Designing a minibinder against a Pseudorhizobium DUF86 protein

The target was a DUF86 domain-containing protein from Pseudorhizobium: MNDRLQLYLEQMEKAAREACEFTHGRDYEAFINDTRTQKAVGMTLIILGEGVTRLERDYPAVVRDHPEIEWQQIIGMRDRAARGYLTLDMNIIWETVQSSIPDLLDRLQTLRHWRRQGE

The starting minibinder was: DDEEDDEEAEELLEELEEKYEEFQELIEELYETDDEEIEEEAEEVFEEIQKLALELVEKYGVDFMDVFEKYLWMAAILYVQYLAYLMRKQ

Predicted structure:
């Protein structure tokens, strides 16, 4: 398998895992009062969205073949983070990490497994 | 007028590259010191990278992929790696 594809997927999976780790054991009140964690999570969303953009550019078949992943929603989060929206709506950031990122992490791990093995 | 815009975009791209290099140095210093003042400075430089990248795309029409892939994404990776290092150290 192409080493570049594996690098993109590995970096995306790591970013998704770190978003979960940064928020693990925290409730919403702890999150909203912890600026370092908010910024760290925002940056993982930038990494994820840019990873999707790179996949669409370099490996469009991978994006097309895996519609179970909400590729455009991830790009939308990157666009918001790049515009500094983190100061505007931490509720959306929190909800994304709590409800969407764990599923994305699982799907990325599955995708990396199949692509690494060619199966 | 179009020629002036091209020169302005090139100056911003040079500034963006300089800010990215500054950010790399601050992150390297953070691994050695974990100094809150250096971390605040790194965050300010990252915000400058974001602003420069956005201005290049929205005002001067620079390709979004060229700016985010080369500078913002790499800067975000560096910072997240440092923050993850800190959390494991605690």
């Amino acid at each position: 398998m192409n080493d570049r594809l594996q690098l993109y997927l590995e970096q995306m999976e790591k970013a998704a895992r770190e978003a979960c780790e940064f928020t693990h054991g925290r409730d919403y009140e702890a999150f909203i009062n912890d600026t370092r964690t908010q910024k760290a999570v925002g940056m993982t969303l930038i990494i994820l969205g840019e990873g999707v953009t790179r996949l669409e550019r370099d490996y469009p078949a991978v994006v097309r073949d895996h519609p179970e992943i909400e590729w455009q929603q991830i790009i939308g989060m990157r666009d918001r983070a790049a515009r500094g929206y983190l100061t505007l709506d931490m509720n959306i950031i929190w909800e994304t990490v709590q409800s969407s990122i764990p599923d994305l992490l699982d799907r990325l791990q599955t995708l990396r497994h199949w692509r690494r093995q060619g199966e | 007028d179009d020629e002036e815009d091209d020169e302005e975009a090139e100056e911003l791209l040079e500034e963006l590259e300089e800010k990215y290099e500054e950010f790399q140095e601050l992150i390297e210093e953070l691994y050695e010191t974990d100094d809150e003042e250096i971390e605040e400075e790194a965050e300010e430089v990252f915000e400058e990278i974001q602003k420069l990248a956005l201005e290049l795309v929205e005002k001067y029409g620079v390709d979004f992929m060229d700016v985010f892939e080369k500078y913002l994404w790499m800067a975000a990776i560096l910072y997240v790696q440092y923050l993850a290092y800190l959390m494991r150290k605690q």

Every structure and every effect on binding described here was computed, not measured.

Trial 1. We began with the swap p.Val80Ile, in the binder's third helix. Val80 sat against the target's Glu18, Phe22, Met43, Thr44 and Ile47. The modelled interaction got weaker, so the starting design remained the template, meaning the best design so far, on which each new trial was built. The variant could not be placed reliably on the target. Isoleucine is just one carbon larger than valine, which suggested that this largely hydrophobic site had little room to spare.

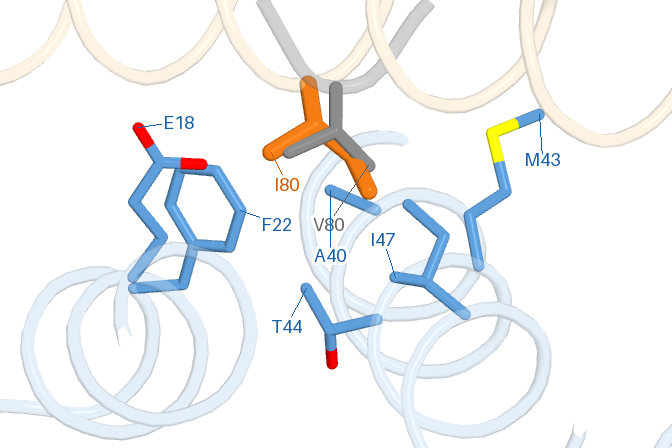
The swap p.Val80Ile, with the old side chain in gray, the new one in orange, and target residues including Phe22, Met43 and Ile47 in blue. The close-ups each come from a single predicted structure, whose polar contacts are dashed; the text follows the consensus of the predictions, so the two can differ.

Trial 2. Next came p.Ala76Val + p.Leu83Met, on the same helix. Ala76 touched the target's Met43 and Ile47, while Leu83 lay against its Phe22, Arg36 and Ala40. Together the swaps weakened the modelled interaction, and no dependable pose emerged. A branched valine may have crowded a spot where the helices met closely, or flexible methionine may have fitted less well than leucine.

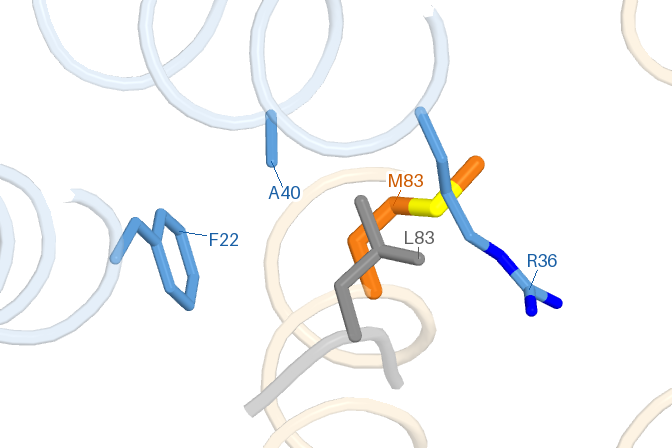
The swap p.Leu83Met beside target Phe22, Arg36 and Ala40.

Trial 3. With p.Met65Trp + p.Tyr79Val, one side chain on helix 3 grew and another shrank. Met65 had rested on target Thr53, Arg54 and Arg57, and Tyr79 on target Met43. The result was a weaker modelled interaction, with a pose too uncertain to read. A rigid ring at 65 and lost aromatic cover at 79 were both plausible causes.

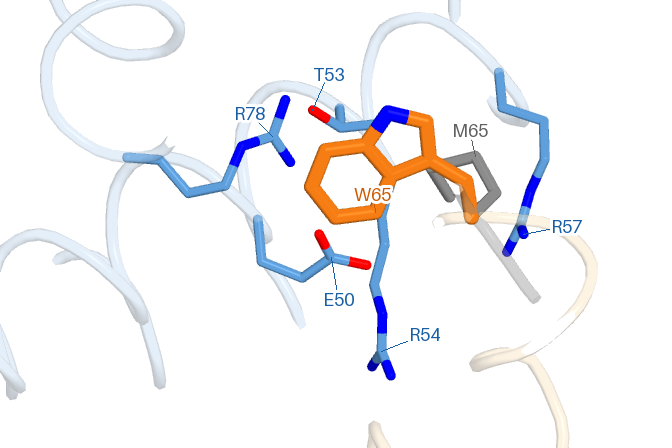
The swap p.Met65Trp, with the variant laid onto the earlier design's pose, near target Thr53, Arg54 and Arg57.

Trial 4. Then came p.Trp73Asn, midway along helix 3. The tryptophan spread across target Gln11, Ile47, Glu50 and Arg54, and hydrogen-bonded to the backbone of that Ile47. The modelled interaction got stronger, and this design became the template. Asn73 touched only target Glu50, which the binder's Met65 now reached too. Why would giving up contacts help? Perhaps the bulky ring had kept the helices from settling together, whereas a small side chain sat comfortably beside this charged patch.

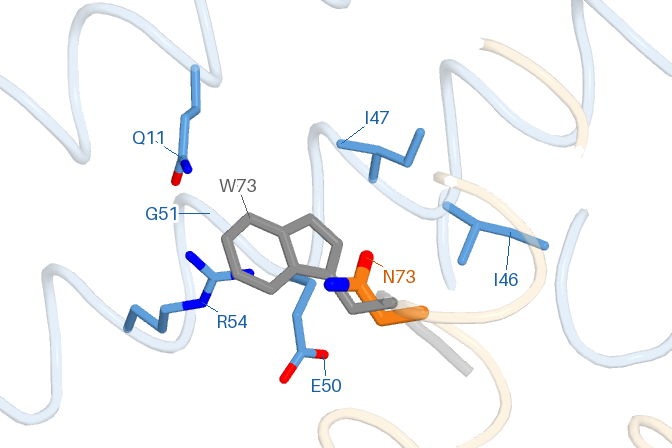
The swap p.Trp73Asn among target Gln11, Ile47, Glu50 and Arg54.

Trial 5. The pair p.Leu54Met + p.Leu86Ile exchanged one hydrophobic residue for another at each site. Leu54, on helix 2, leaned on target Arg83, and Leu86, late in helix 3, only grazed target Arg36. The modelled interaction held about level, and the template stayed. Both replacements kept those contacts, although binder Met65 let go of target Glu50. Neither site seemed particular about shape.

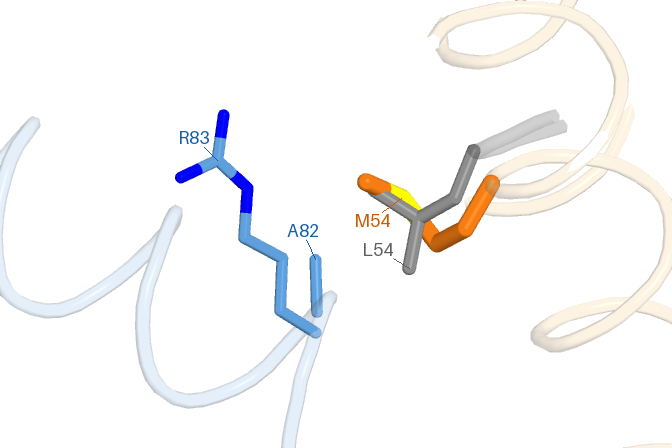
The swap p.Leu54Met next to target Ala82 and Arg83.

Trial 6. Two side chains were trimmed in p.Leu54Ala + p.Asn73Ala. Leu54 had contacted target Arg83, and Asn73 target Glu50. Little changed in the modelled interaction, so the pair was not kept. Ala54 had no consistent partner, while Ala73 still touched Glu50. Binder Met65 lost its contact with that glutamate, and binder Glu69 its salt bridge to target Arg54. The tolerance of alanine at 73 suggested that the earlier gain came from removing tryptophan more than from adding an amide.

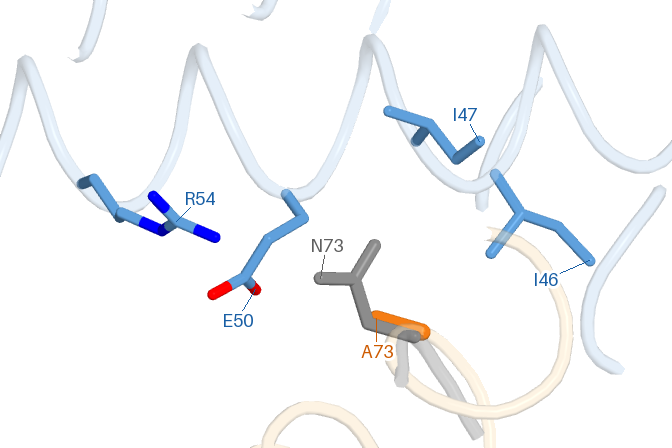
The swap p.Asn73Ala with target Ile46, Ile47, Glu50 and Arg54.

Trial 7. In p.Glu58Asp + p.Met87Ala, the outgoing glutamate on helix 2 had formed a salt bridge with target Arg83, and the methionine near the end of helix 3 had touched target Phe22. The modelled interaction stayed much the same, and the template was retained. Asp58 preserved the bridge, Ala87 made no lasting contact, and binder Gln50 came against target Ala82. The methionine's contact appeared dispensable, unless the other changes made up for it.

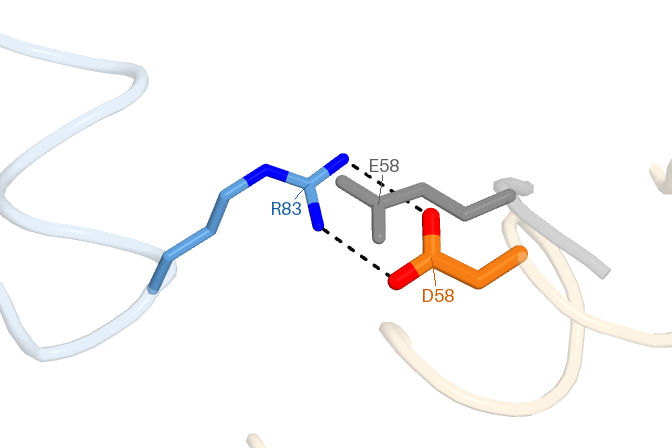
The swap p.Glu58Asp facing target Arg83.

Trial 8. The swap p.Val80Tyr put an aromatic ring where the template's valine nestled among target Phe22, Met43, Thr44 and Ile47. It weakened the modelled interaction and left no trustworthy pose. As with isoleucine, the simplest reading was that a larger side chain did not fit.

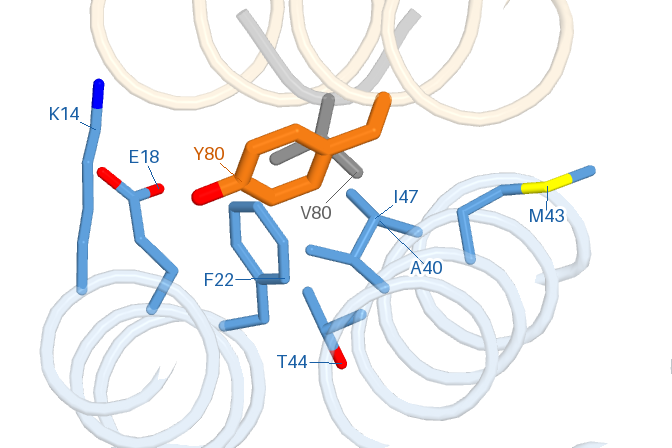
The swap p.Val80Tyr amid target Glu18, Phe22, Met43, Thr44 and Ile47.

Trial 9. In p.Phe46Val + p.Val80Tyr, that tyrosine was joined by a swap on helix 2. Phe46 had lain on target Met43, part of the same patch that held the binder's Val80. The modelled interaction got far weaker, again without a reliable placement. Since the drop exceeded that for tyrosine alone, Phe46 probably supplied useful hydrophobic cover that valine was too short to replace.

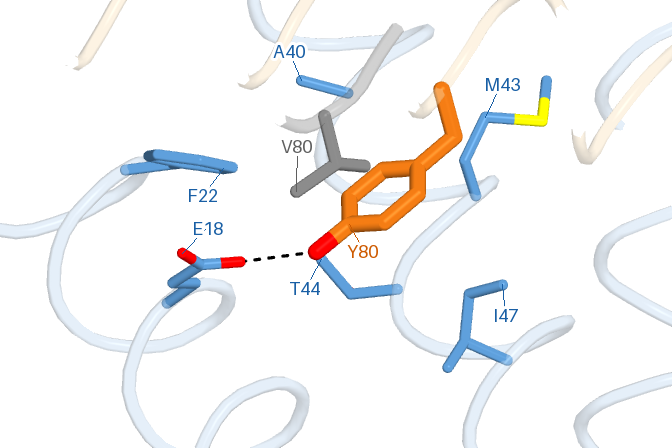
The p.Val80Tyr swap of this pair, with target Phe22, Met43, Thr44 and Ile47.

Trial 10. We then had p.Phe46Leu + p.Glu69Asp. Phe46 touched target Met43, while Glu69, on helix 3, formed salt bridges with target Arg54 and Arg57 close to the target's like-charged Glu50. The modelled interaction came out weaker. Leu46 still reached Met43, but Asp69 kept only the Arg54 bridge and now pressed against Glu50. Binder Gln50 lost its hydrogen bond to the backbone of target Ala82, and binder Tyr79 slipped off target Met43. The shorter acid may have balanced attraction and repulsion less well, though leucine could have shared the blame.

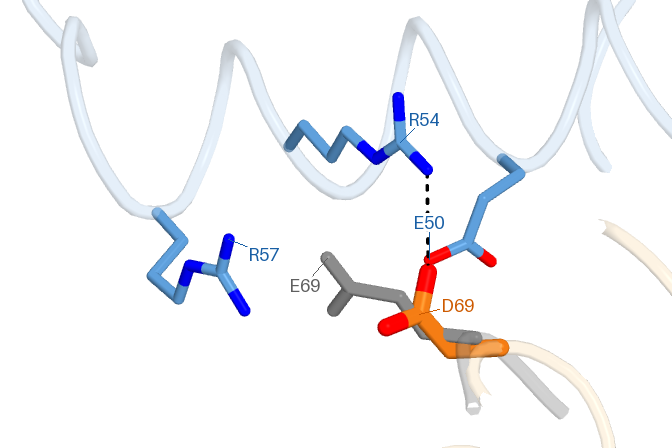
The swap p.Glu69Asp near target Glu50, Arg54 and Arg57.

Trial 11. Neighbours on helix 3 changed in p.Leu83Phe + p.Ala84Lys. Leu83 had touched target Phe22, Arg36 and Ala40, and Ala84 just that Phe22. The modelled interaction got far stronger, and both swaps entered the template. Phe83 kept leucine's partners and added target Thr37. Lys84 lay along Phe22 and formed a salt bridge with target Glu18, despite the target's positive Lys14 nearby. Binder Glu39 also gained packing against Arg36, and binder Tyr79 against Ala40. Fuller hydrophobic coverage and a new charge pair were both likely contributors, but neither swap was tested alone.

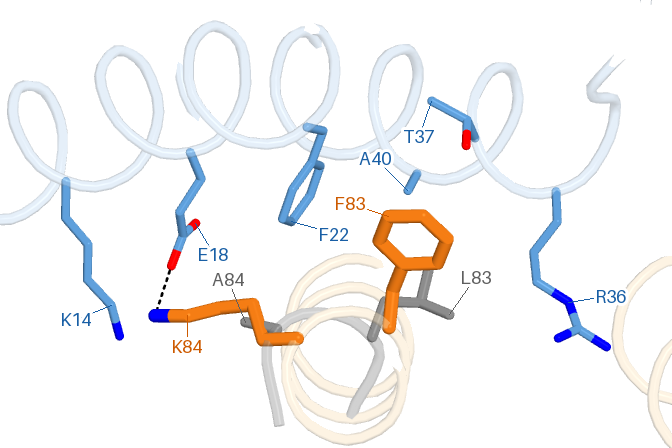
The swaps p.Leu83Phe + p.Ala84Lys with target Lys14, Glu18, Phe22, Arg36, Thr37 and Ala40.

Trial 12. On helix 2 came p.Glu43Asp + p.Ala53Ile. Glu43 had a salt bridge with target Lys39, and Ala53 had no regular contact with the target. A stronger modelled interaction made this the new template. Asp43 kept the bridge and Ile53 still lacked a steady partner, but binder Phe68 now met target Ile46, Glu50 and Arg78. The swapped residues' own contacts did not explain the gain; a subtle reseating of the helices was one possibility.

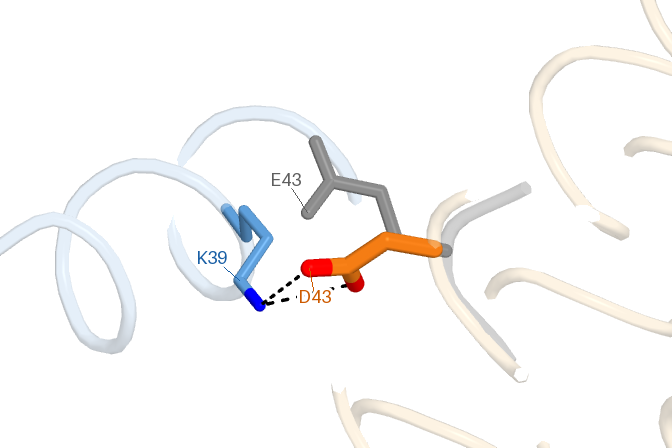
The swap p.Glu43Asp opposite target Lys39.

Trial 13. The pair p.Asp43Tyr + p.Phe83Gln replaced the acid paired with target Lys39 and the ring covering target Phe22, Arg36, Thr37 and Ala40. The modelled interaction weakened sharply. Tyr43 touched target Lys39 and Met43 but could form no salt bridge, and Gln83 missed Thr37. Binder Glu39 also lost its bridge to Lys39, and binder Gln50 its hydrogen bond to the backbone of target Ala82. Lost charge pairing, a polar amide on a hydrophobic patch, or both could account for this.

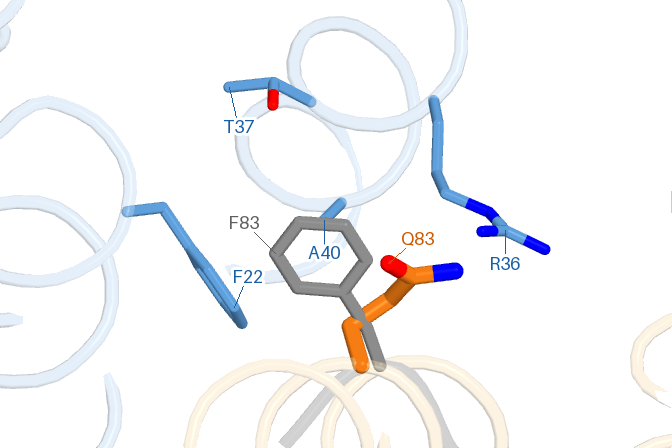
The swap p.Phe83Gln against target Phe22, Arg36, Thr37 and Ala40.

Trial 14. Next was p.Glu39Lys + p.Val80Thr. Glu39, on helix 2, bridged to target Arg36 and Lys39, while Val80 occupied its site among target Phe22, Met43, Thr44 and Ile47. The modelled interaction became much weaker, and the binder's position was uncertain. Either swap offered a possible reason: lysine would face other positive charges, and threonine, though shaped like valine, would bring a hydroxyl into mostly nonpolar surroundings.

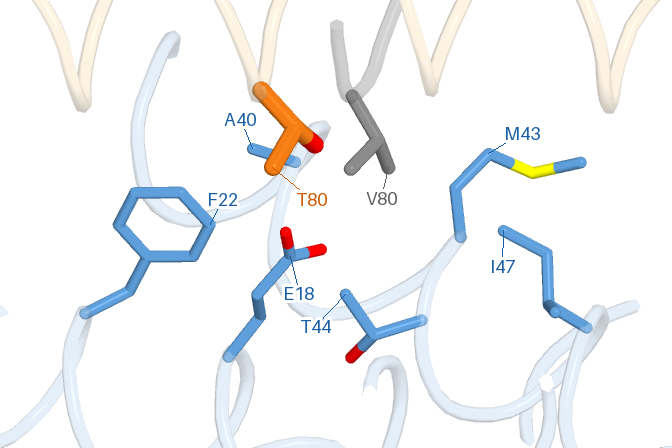
The swap p.Val80Thr surrounded by target Phe22, Met43, Thr44 and Ile47.

Trial 15. The single swap p.Met65Arg altered a residue early in helix 3 that by now touched only target Thr53. It left the modelled interaction essentially unchanged and was not carried forward. Arg65 found no stable partner on the target, so methionine's remaining contact had probably mattered little.

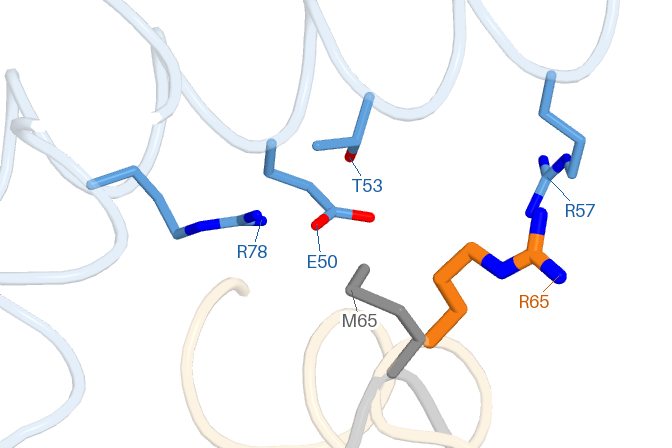
The swap p.Met65Arg with target Glu50, Thr53, Arg57 and Arg78.

Trial 16. Two starting residues returned in p.Asn73Trp + p.Phe83Leu. Asn73 had touched target Glu50, and Phe83 target Phe22, Arg36, Thr37 and Ala40. A far weaker modelled interaction followed. Trp73 reached target Ile46, Ile47, Glu50 and Arg54, while Leu83 fell short of Thr37. The binder's Tyr79 and Lys84 came off Ala40 and Phe22 respectively, and its Gln50 lost the hydrogen bond to target Ala82. This agreed with trials 4 and 11: bulk seemed welcome at 83 and disruptive at 73.

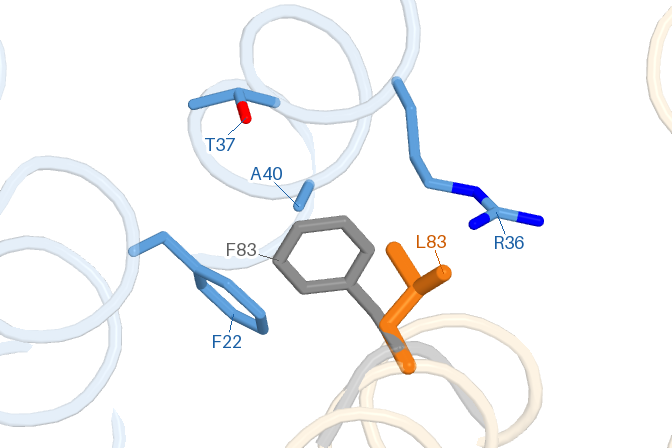
The swap p.Phe83Leu beside target Phe22, Arg36, Thr37 and Ala40.

Trial 17. At the start of helix 3, p.Val62Asp replaced a valine that had no persistent contact with the target. The modelled interaction got weaker. Asp62 had no such contact either, yet the binder shifted. Its Asp34 lost a salt bridge to target Arg36 while its Asp43 gained one. Target Lys39 lost its bridge with binder Glu39 and traded packing with Asp43 for binder Phe46, and binder Gln50 met target Tyr85. The effect looked indirect, perhaps because the new charge disturbed how the binder's own helices fitted together.

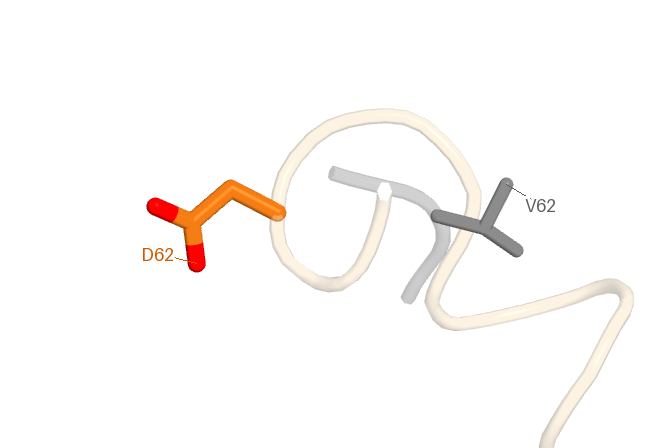
The swap p.Val62Asp, with the old binder laid onto the new pose and no target residue close enough to draw.

Trial 18. In p.Leu54Ala + p.Met87Glu, the old leucine had rested on target Arg83 and the old methionine on target Phe22. The modelled interaction strengthened, and the pair joined the template. The pose moved, with Ala54 meeting target Leu86 and Glu87 just brushing target Arg26. Binder Asp43 took over from Asp34 in bridging to target Arg36. Target Lys39 gained a salt bridge from binder Glu47 and packing from Gln50, while losing the bridge from binder Glu39 and packing from Asp43. The gain may have come from this rearrangement. Alanine at 54 had brought no benefit in the pairing of trial 6, and neither swap could be credited alone.

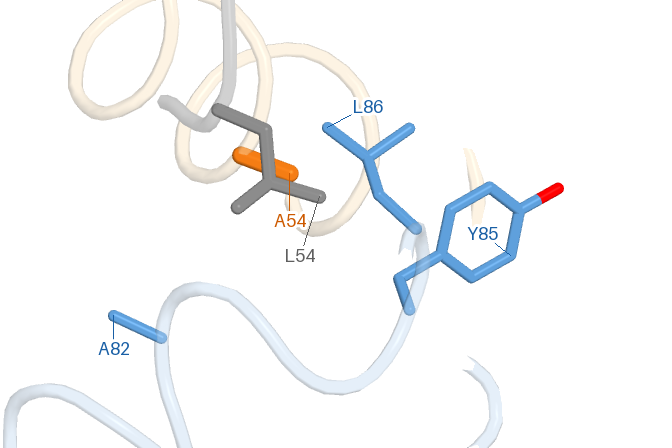
The swap p.Leu54Ala, with the old binder laid onto the new pose, near target Ala82, Tyr85 and Leu86.

That last template was the best design overall, carrying p.Glu43Asp + p.Ala53Ile + p.Leu54Ala + p.Trp73Asn + p.Leu83Phe + p.Ala84Lys + p.Met87Glu. Its interface was predicted with confidence, and its modelled interaction was far stronger than at the start. Its sequence was: DDEEDDEEAEELLEELEEKYEEFQELIEELYETDDEEIEEEADEVFEEIQKLIAELVEKYGVDFMDVFEKYLNMAAILYVQYFKYLERKQ

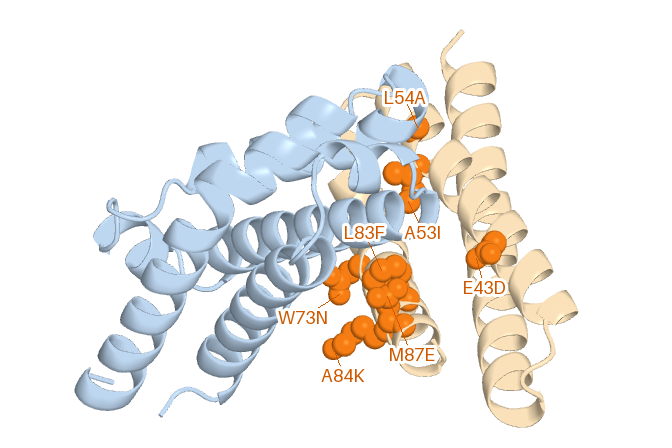
The whole final complex, with the target in pale blue, the binder in pale orange, and side chains that differ from the start as orange spheres.

So what did this target want from a binder? The predictions favored a closely fitted hydrophobic face on helix 3, with binder Ala76, Ile77, Tyr79, Val80 and Phe83 covering the target's Phe22, Ala40, Met43 and Ile47, supported by Phe46 from binder helix 2. Position 80 did best with compact, nonpolar valine, and position 73 with something small. An aromatic ring at 83, together with a lysine at 84 reaching target Glu18, gave the largest predicted gain.

Around that core, the predictions favored acids facing the target's basic residues. In the final pose, binder Glu39 and Asp43 paired with target Arg36, binder Glu47 with target Lys39, and binder Glu69 with target Arg57. Binder positions 54, 58, 86 and 87 were more forgiving.

The clearest things to avoid were tryptophan at 73, a larger residue at 80 and aspartate at 62, each of which gave a weaker modelled interaction in a single-swap comparison. With less certainty, because the swaps came in pairs, the predictions also argued against polar side chains at 80 or 83, smaller ones at 46, and removing the negative charge at 39 or 43.